The target is a bacterial Activator of Hsp90 ATPase homologue 1/2-like C-terminal domain-containing protein: MTRGFEAINSVNIDAPRADVWDALTNPAKVKEYLHGTEMSTDWKVGSPIYWRGEWKGKSYEDKGKILEVEPQRLISYTHWSPLGGSEDKPENYHTVTYELDGDDGKTTLTLTQDNNPTKEDAEKMAKDNWGPVLKGLKETAEKQT

The starting design is a 63-residue minibinder: PLFYIDFNKLTEEEQKELFKDFIELVKAKGDTSFISYKAKKQMGEWVKKNPEARKLADEVFNQ

Computed backbone of the complex, before any changes:
Amino acid sequence: MTRGFEAINSVNIDAPRADVWDALTNPAKVKEYLHGTEMSTDWKVGSPIYWRGEWKGKSYEDKGKILEVEPQRLISYTHWSPLGGSEDKPENYHTVTYELDGDDGKTTLTLTQDNNPTKEDAEKMAKDNWGPVLKGLKETAEKQT
Amino acid sequence: PLFYIDFNKLTEEEQKELFKDFIELVKAKGDTSFISYKAKKQMGEWVKKNPEARKLADEVFNQ
């Protein structure tokens, strides 16, 4: 099955992998860099993950399933938004993967998100949407040192 | 995250509200990354069909 095109972006973070991991998994930290979004999950493989937020008093809830968790190394989950105009069906989900690499005090964080309709869409999503998210995550993680 | 929004599935009132928010952020040189690339493309096509929106966009982007 073709999963469409992949958005790929990375950022170098002046923080140890433990602090980057906390920024990825701690709902208070996620809320800080993800536009006020409230993330909820127990981080168990197979468990649901939700993202809840509000725009002009209108609530939304994105959802997915945890696929893989390797502490301080890798997180993968699926993601679907009711606001995206697609039906809640498996073929309309994205797989989002974060990989952490590095040694003490410095981490490279790489984001991959699949299922973009065209190469251009994937490139724009990586740059225009994920880029600012990764920048905010970097800033949040670096505050802990 | 909001950056998965399909602009064409919004109500007309919601489209106007999102466009207004987008324009205000552009004027302030603020962060528009919460709006998906797809939604920005769709908004651009909607603006072409909306004279009031087109006038406002022209004022902001042709300053």

The binder's N-terminal loop lies across target residues Leu34, His79, Leu83, Met125 and Trp130. Its first helix meets the target's Trp55, Lys56 and Lys58, while a later loop and the start of its second helix reach target His35, Glu120 and Asn129. All structures and outcomes here are computed, with each verdict resting on a modelled interface rather than an assay. Each round modifies the reference, the best design so far.

Round 1 makes I35L in a binder loop, where Ile35 hydrogen-bonds through its backbone to target Asn129. The change is predicted to be tolerated, with no clear gain, so the reference stays. Leu35 keeps the bond, as expected of a main-chain interaction.

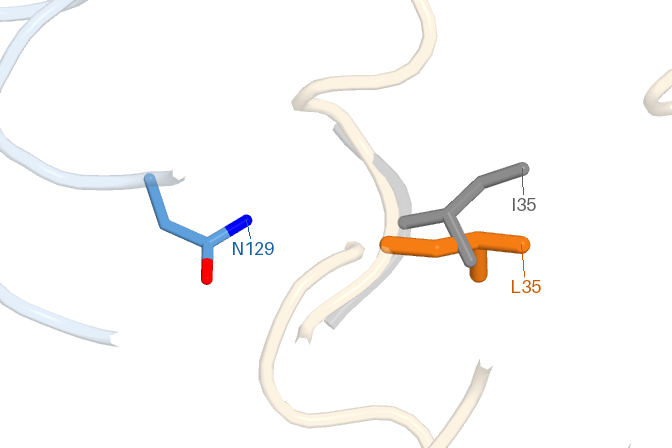
I35L beside target Asn129, with the old side chain gray, the new one orange and the target blue. Each close-up shows one of several predicted models, with close polar atoms joined by dashes; the description keeps to bonds found in a majority of the models.

Round 2 tries L2D/E17Q. Binder Leu2 rests against target Trp55 and Tyr60, and binder Glu17 forms a salt bridge with target Lys58. Predicted binding is weaker. No reliable pose emerges, but placing a carboxylate beside aromatic rings and removing a charge pair could both be costly.

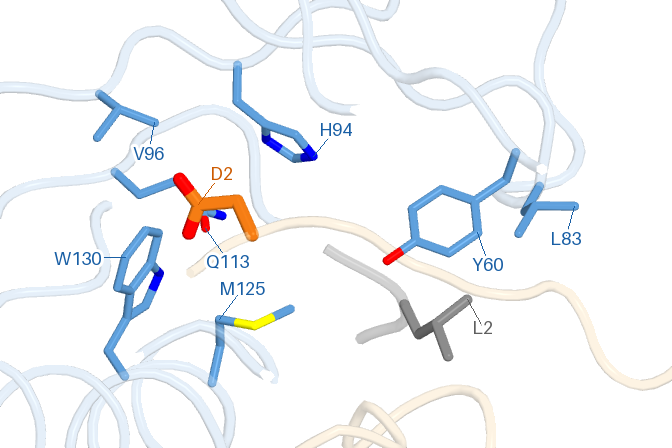
L2D overlaid on the reference pose, with target residues including Tyr60, His94 and Trp130.

Round 3 combines D31R/I35M. Binder Asp31 grazes target His35 and Pro132, while binder Ile35 has its backbone bond to target Asn129. The predicted effect is negative. The variant's placement is too uncertain for contacts to explain why.

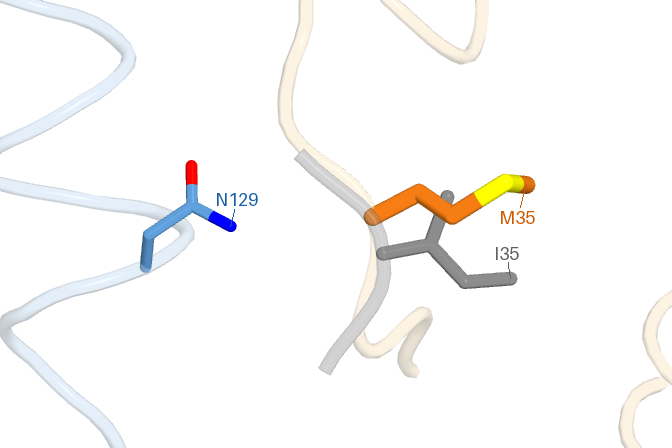
I35M beside target Asn129.

Round 4 introduces P1M/I5L. Binder Pro1 touches target Leu34, Asp62 and His79, and binder Ile5 touches target Leu83. The pair is predicted to strengthen binding and enters the reference. Met1 adds contacts with target Thr37 and Tyr60 and a backbone hydrogen bond to target Asp62, whereas Leu5 only brushes the surface. The flexible methionine may fill its site better than proline, although its contribution is not isolated.

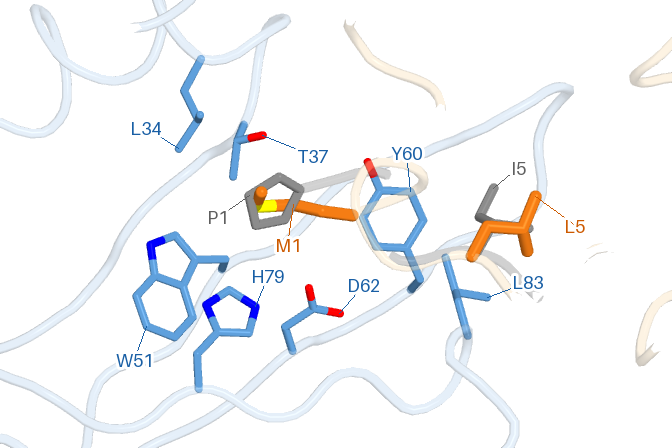
P1M/I5L with target residues including Leu34, Thr37, Tyr60, Asp62 and Leu83.

Round 5 tests F34W/I35L/K49D. In the binder, Phe34 contacts target His35, Ile35 bonds to target Asn129, and Lys49 in helix 2 has no lasting partner on the target. The variant is superior by the score and becomes the reference. Trp34 and Leu35 keep the old partners, while binder Phe3 gains target Val133 and binder Lys41 pairs with target Asp121. A small resettling of the interface is plausible, but no single change can be credited.

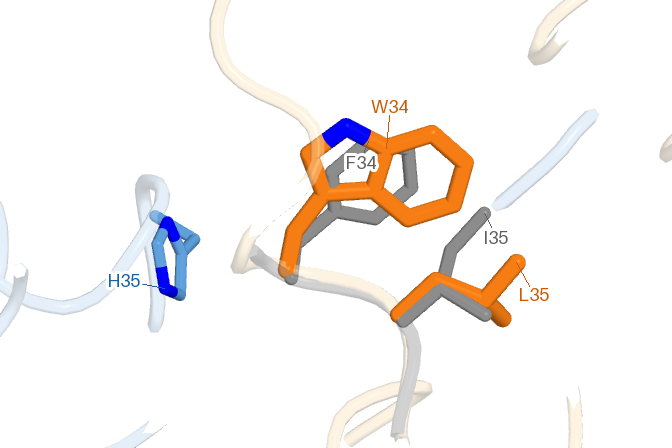
F34W/I35L with target His35.

Round 6 makes F22Y/V47L/F61L, one change in each binder helix, all at positions without steady target contact. Predicted binding is stronger, and all three are kept. The new residues also stay off the target, so contacts do not explain the gain; altered packing within the binder is one possibility.

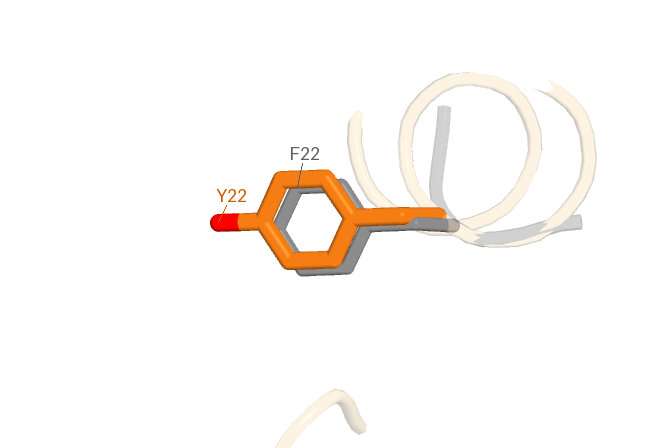
F22Y, with no target residue near enough to draw.

Round 7 examines D6N/D21E. Binder Asp6 shares a backbone hydrogen bond with target Leu83 and lies against target Gly84 and Gly85, while binder Asp21 pairs with target Lys56. The changes are predicted to weaken binding greatly. Asn6 keeps the backbone bond and adds a bond to target Gly84, but leaves Gly85. Glu21 trades the salt bridge for a hydrogen bond to target Trp55. Even conservative replacements alter charge or reach, and either may matter here.

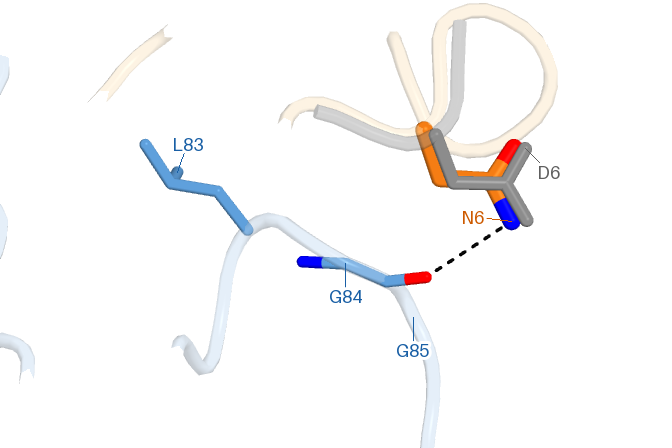
D6N beside target Leu83, Gly84 and Gly85.

Round 8 applies F3Y/Y4S/D6N. Binder Phe3 sits among target His35, Met125, Asn129, Trp130 and Val133. Binder Tyr4 contacts target His79, Ser81, His94 and Met125 and hydrogen-bonds to target Gln113, while binder Asp6 holds the target's Leu83 loop. The variant is far inferior by the score. Tyr3 only skims target Asn129 and Trp130, Ser4 has just a backbone bond to target Gly84, and Asn6 behaves as before. Lost aromatic packing is a likely cause.

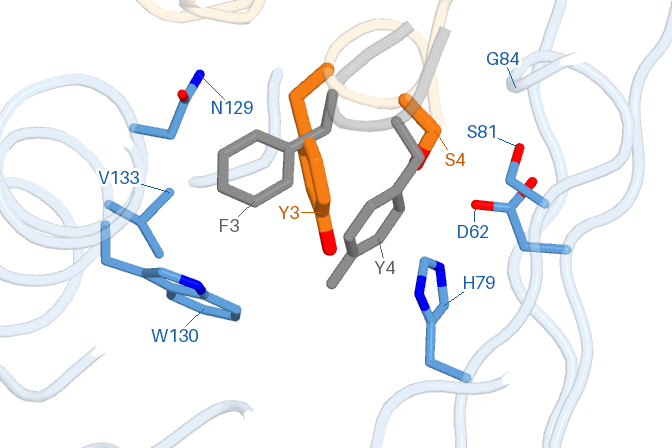
F3Y/Y4S with target residues including His79, Gly84, Asn129 and Trp130.

Round 9 makes K9R/E17S/L18Y. Binder Lys9 touches target Gly85, and binder Glu17 and Leu18 both lean on target Trp55. The predicted effect is strongly negative. Arg9 and Tyr18 retain their partners, but Ser17 leaves the tryptophan, and binder Met1 loses target Thr37 and Tyr60. Reshaping this helix face may disturb the seating of the N-terminal loop.

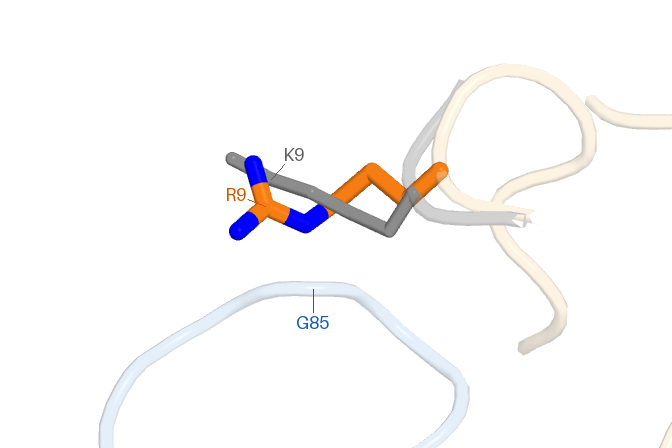
K9R beside target Gly85.

Round 10 tries F3Y/D31E/K38S. In the binder, Phe3 occupies the site by target Trp130, Asp31 grazes target His35, and Lys38 hydrogen-bonds to the backbone of target Gly84. Predicted binding is much weaker, and the complex cannot be modelled reliably. As in round 8, an added hydroxyl may suit the largely nonpolar Phe3 site poorly, though other changes accompany it both times.

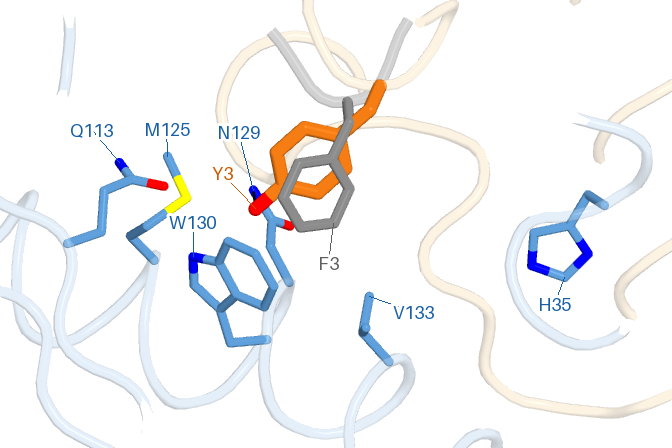
F3Y with target residues including Met125, Trp130 and Val133.

Round 11 introduces F3W/Y4R/L18P, replacing both aromatic residues of the binder's N-terminal loop and the leucine against target Trp55. The combination is predicted to be severely damaging. Without a dependable pose, the reasons are conjecture: tryptophan may be too large, arginine brings charge into a packed site, and proline tends to break helices.

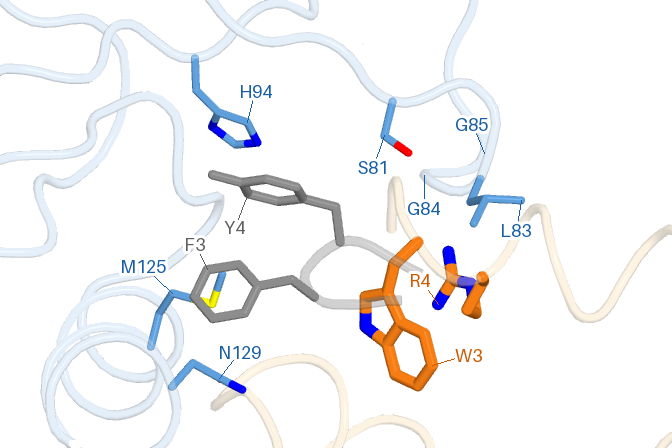
F3W/Y4R overlaid on the reference pose, with target residues including Ser81, His94, Met125 and Asn129.

Round 12 tests E17Y/D31E/K38V, at binder positions that respectively contact target Trp55, graze His35 and bond to Gly84. By the score it is far inferior, and its pose is uncertain. Valine, like serine in round 10, probably cannot replace the long lysine's hydrogen bond, but the two variants also share D31E.

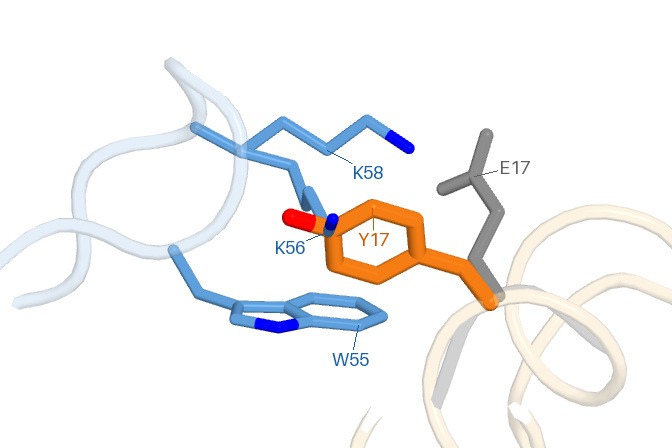
E17Y overlaid on the reference pose, with target Trp55, Lys56 and Lys58.

Round 13 makes Y4E/E14Y. Binder Tyr4 fills the site between target His79 and Met125, and binder Glu14 touches target Trp55 and pairs with target Lys58. The changes are predicted to weaken binding sharply. Glu4 keeps only target His79 and Ser81, while Tyr14 retains both neighbours without the salt bridge. Losing the position 4 ring and its bond to target Gln113 again looks costly.

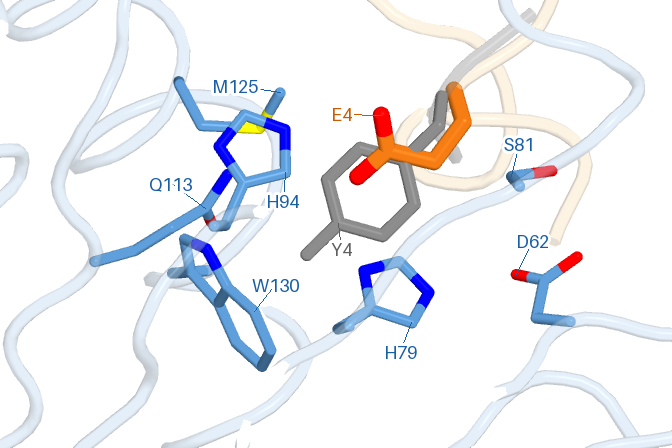
Y4E with target residues including His79, Ser81, His94 and Gln113.

Round 14 examines L18I/D21L in binder helix 1, where Leu18 contacts target Trp55 and Asp21 pairs with target Lys56. The predicted effect is negative. Ile18 still meets the tryptophan, but Leu21 has no steady partner. The missing salt bridge, also absent in round 7, is a reasonable suspect.

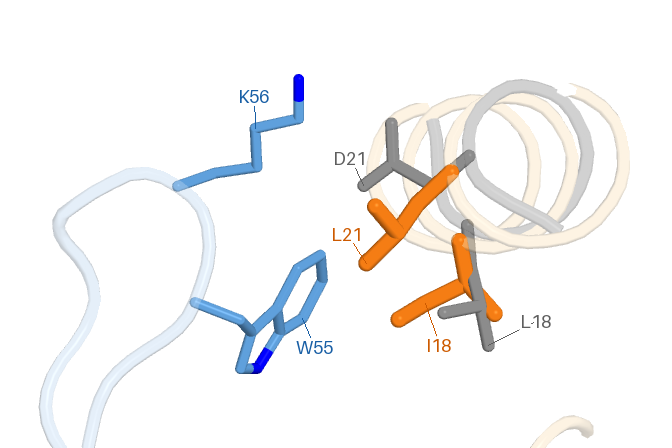
L18I/D21L with target Trp55 and Lys56.

Round 15 makes the single change G30R, at a binder loop position with no persistent target contact. It is predicted to be advantageous and joins the reference. Arg30 forms no steady contact either, leaving the gain unexplained, although replacing glycine may restrain the loop.

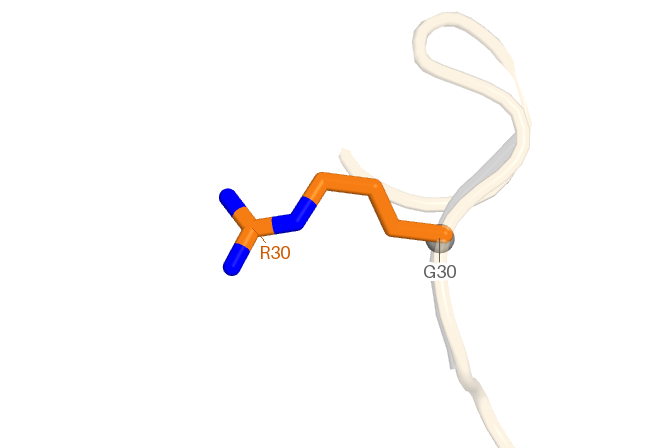
G30R, with no target residue within drawing range.

Round 16 applies F3N/D6E/Y37L. Binder Phe3 and Asp6 sit by target Trp130 and Leu83, respectively. Binder Tyr37 hydrogen-bonds to target Glu120 and Asn129 and lies against target Asp121 and Lys124. Predicted binding is far weaker, with no trustworthy pose. Removing two well-packed rings together probably costs much of the interface.

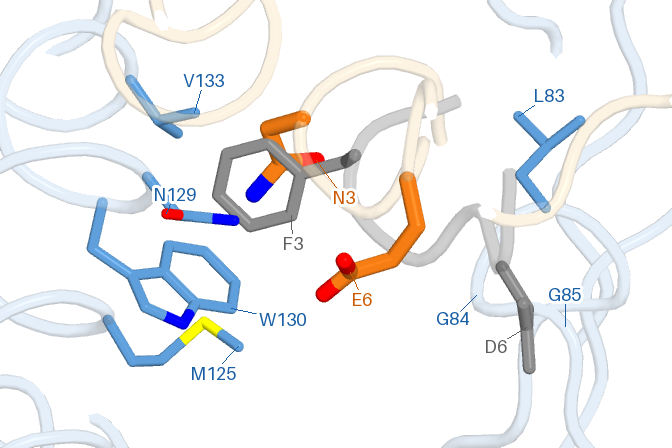
F3N/D6E with target residues including Leu83, Gly85, Met125 and Trp130.

Round 17 tries L25A/N50H, in binder helix 1 and the loop after helix 2, where neither residue steadily touches the target. The predicted effect is positive, and both are carried forward. The new side chains remain off the interface, but binder Met1 gains a backbone bond to target Ser81, and binder Ser33 settles against target Asn129. The benefit therefore appears indirect.

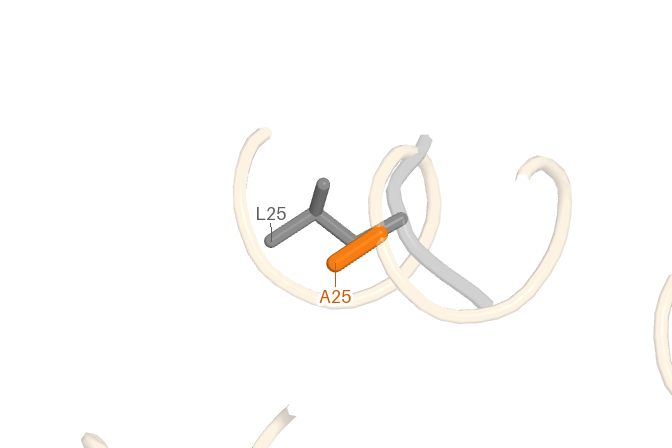
L25A, with no target residue close enough to show.

Round 18 introduces M1L/D6Y/W34R. Binder Met1 now nestles among target Leu34, Thr37, Trp51, Tyr60 and Asp62, while binder Asp6 and Trp34 meet the target's Leu83 loop and His35. The set is predicted to be highly damaging. No reliable pose is available to separate the effects of branching, added bulk and added charge at these three sites.

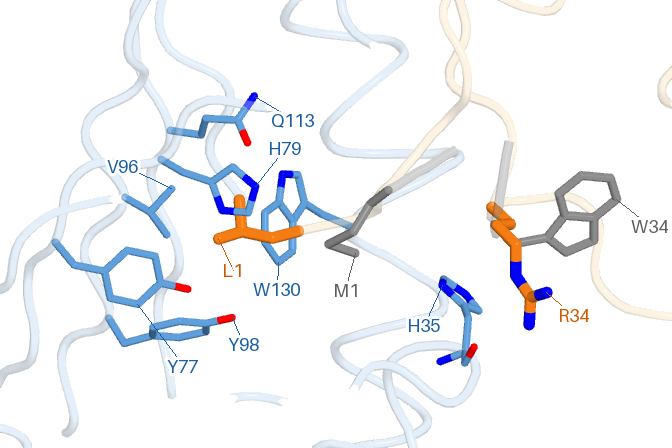
M1L/W34R overlaid on the reference pose, with target residues including His35, His79 and Trp130.

Round 19 tests M1F/F3M, exchanging the binder side chains that sit by target Tyr60 and Trp130. Predicted binding is much weaker. Phe1 gains target His79 but loses target Tyr60 and the bond to Ser81, and Met3 keeps only target Asn129 and Trp130. Because composition is unchanged, the result suggests that shape matters beyond hydrophobicity alone.

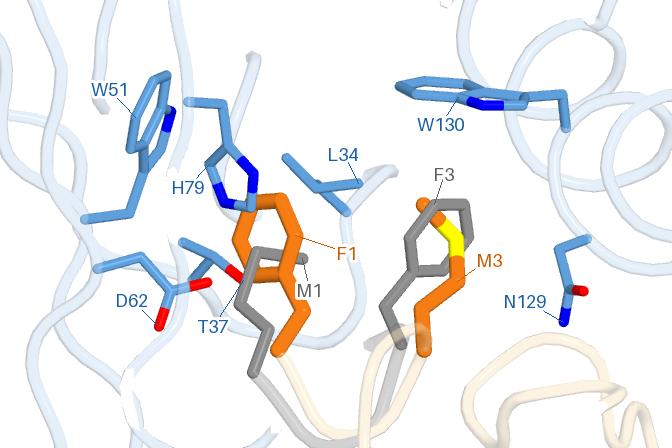
M1F/F3M with target residues including Leu34, Trp51, His79, Asn129 and Trp130.

The best design is the reference from round 17, whose predicted binding is far stronger than that of the start. It carries P1M/I5L/F22Y/L25A/G30R/F34W/I35L/V47L/K49D/N50H/F61L and has this sequence: MLFYLDFNKLTEEEQKELFKDYIEAVKAKRDTSWLSYKAKKQMGEWLKDHPEARKLADEVLNQ

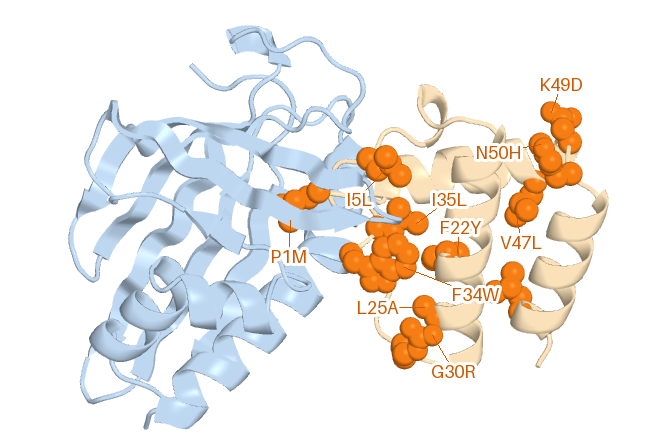
The final complex, with the target pale blue, the binder pale orange and the changed side chains as orange spheres.

Against this target, the predictions favor a closely fitted N-terminal loop: a flexible methionine at binder position 1, a nonpolar residue at 2, phenylalanine at 3 against target Met125 and Trp130, tyrosine at 4 bonding to target Gln113, and aspartate at 6 along the target's Leu83 loop. In helix 1, they favor binder Glu14, Glu17 and Leu18 around target Trp55, with a short acidic side chain at 21 for target Lys56. Further along, the favored binder offers an aromatic ring at 34 to target His35, backbone bonds to target Asn129, Tyr37 to target Glu120, and lysines at 38 and 41 to target Gly84 and Asp121.

The predictions argue against replacing the rings at binder positions 3 and 4, putting charge at 2 or 4, or giving up the aspartates at 6 and 21. Most changes come in groups, so these individual preferences remain inferences. Once the main contacts are in place, further predicted gains come from positions that make no steady contact with the target.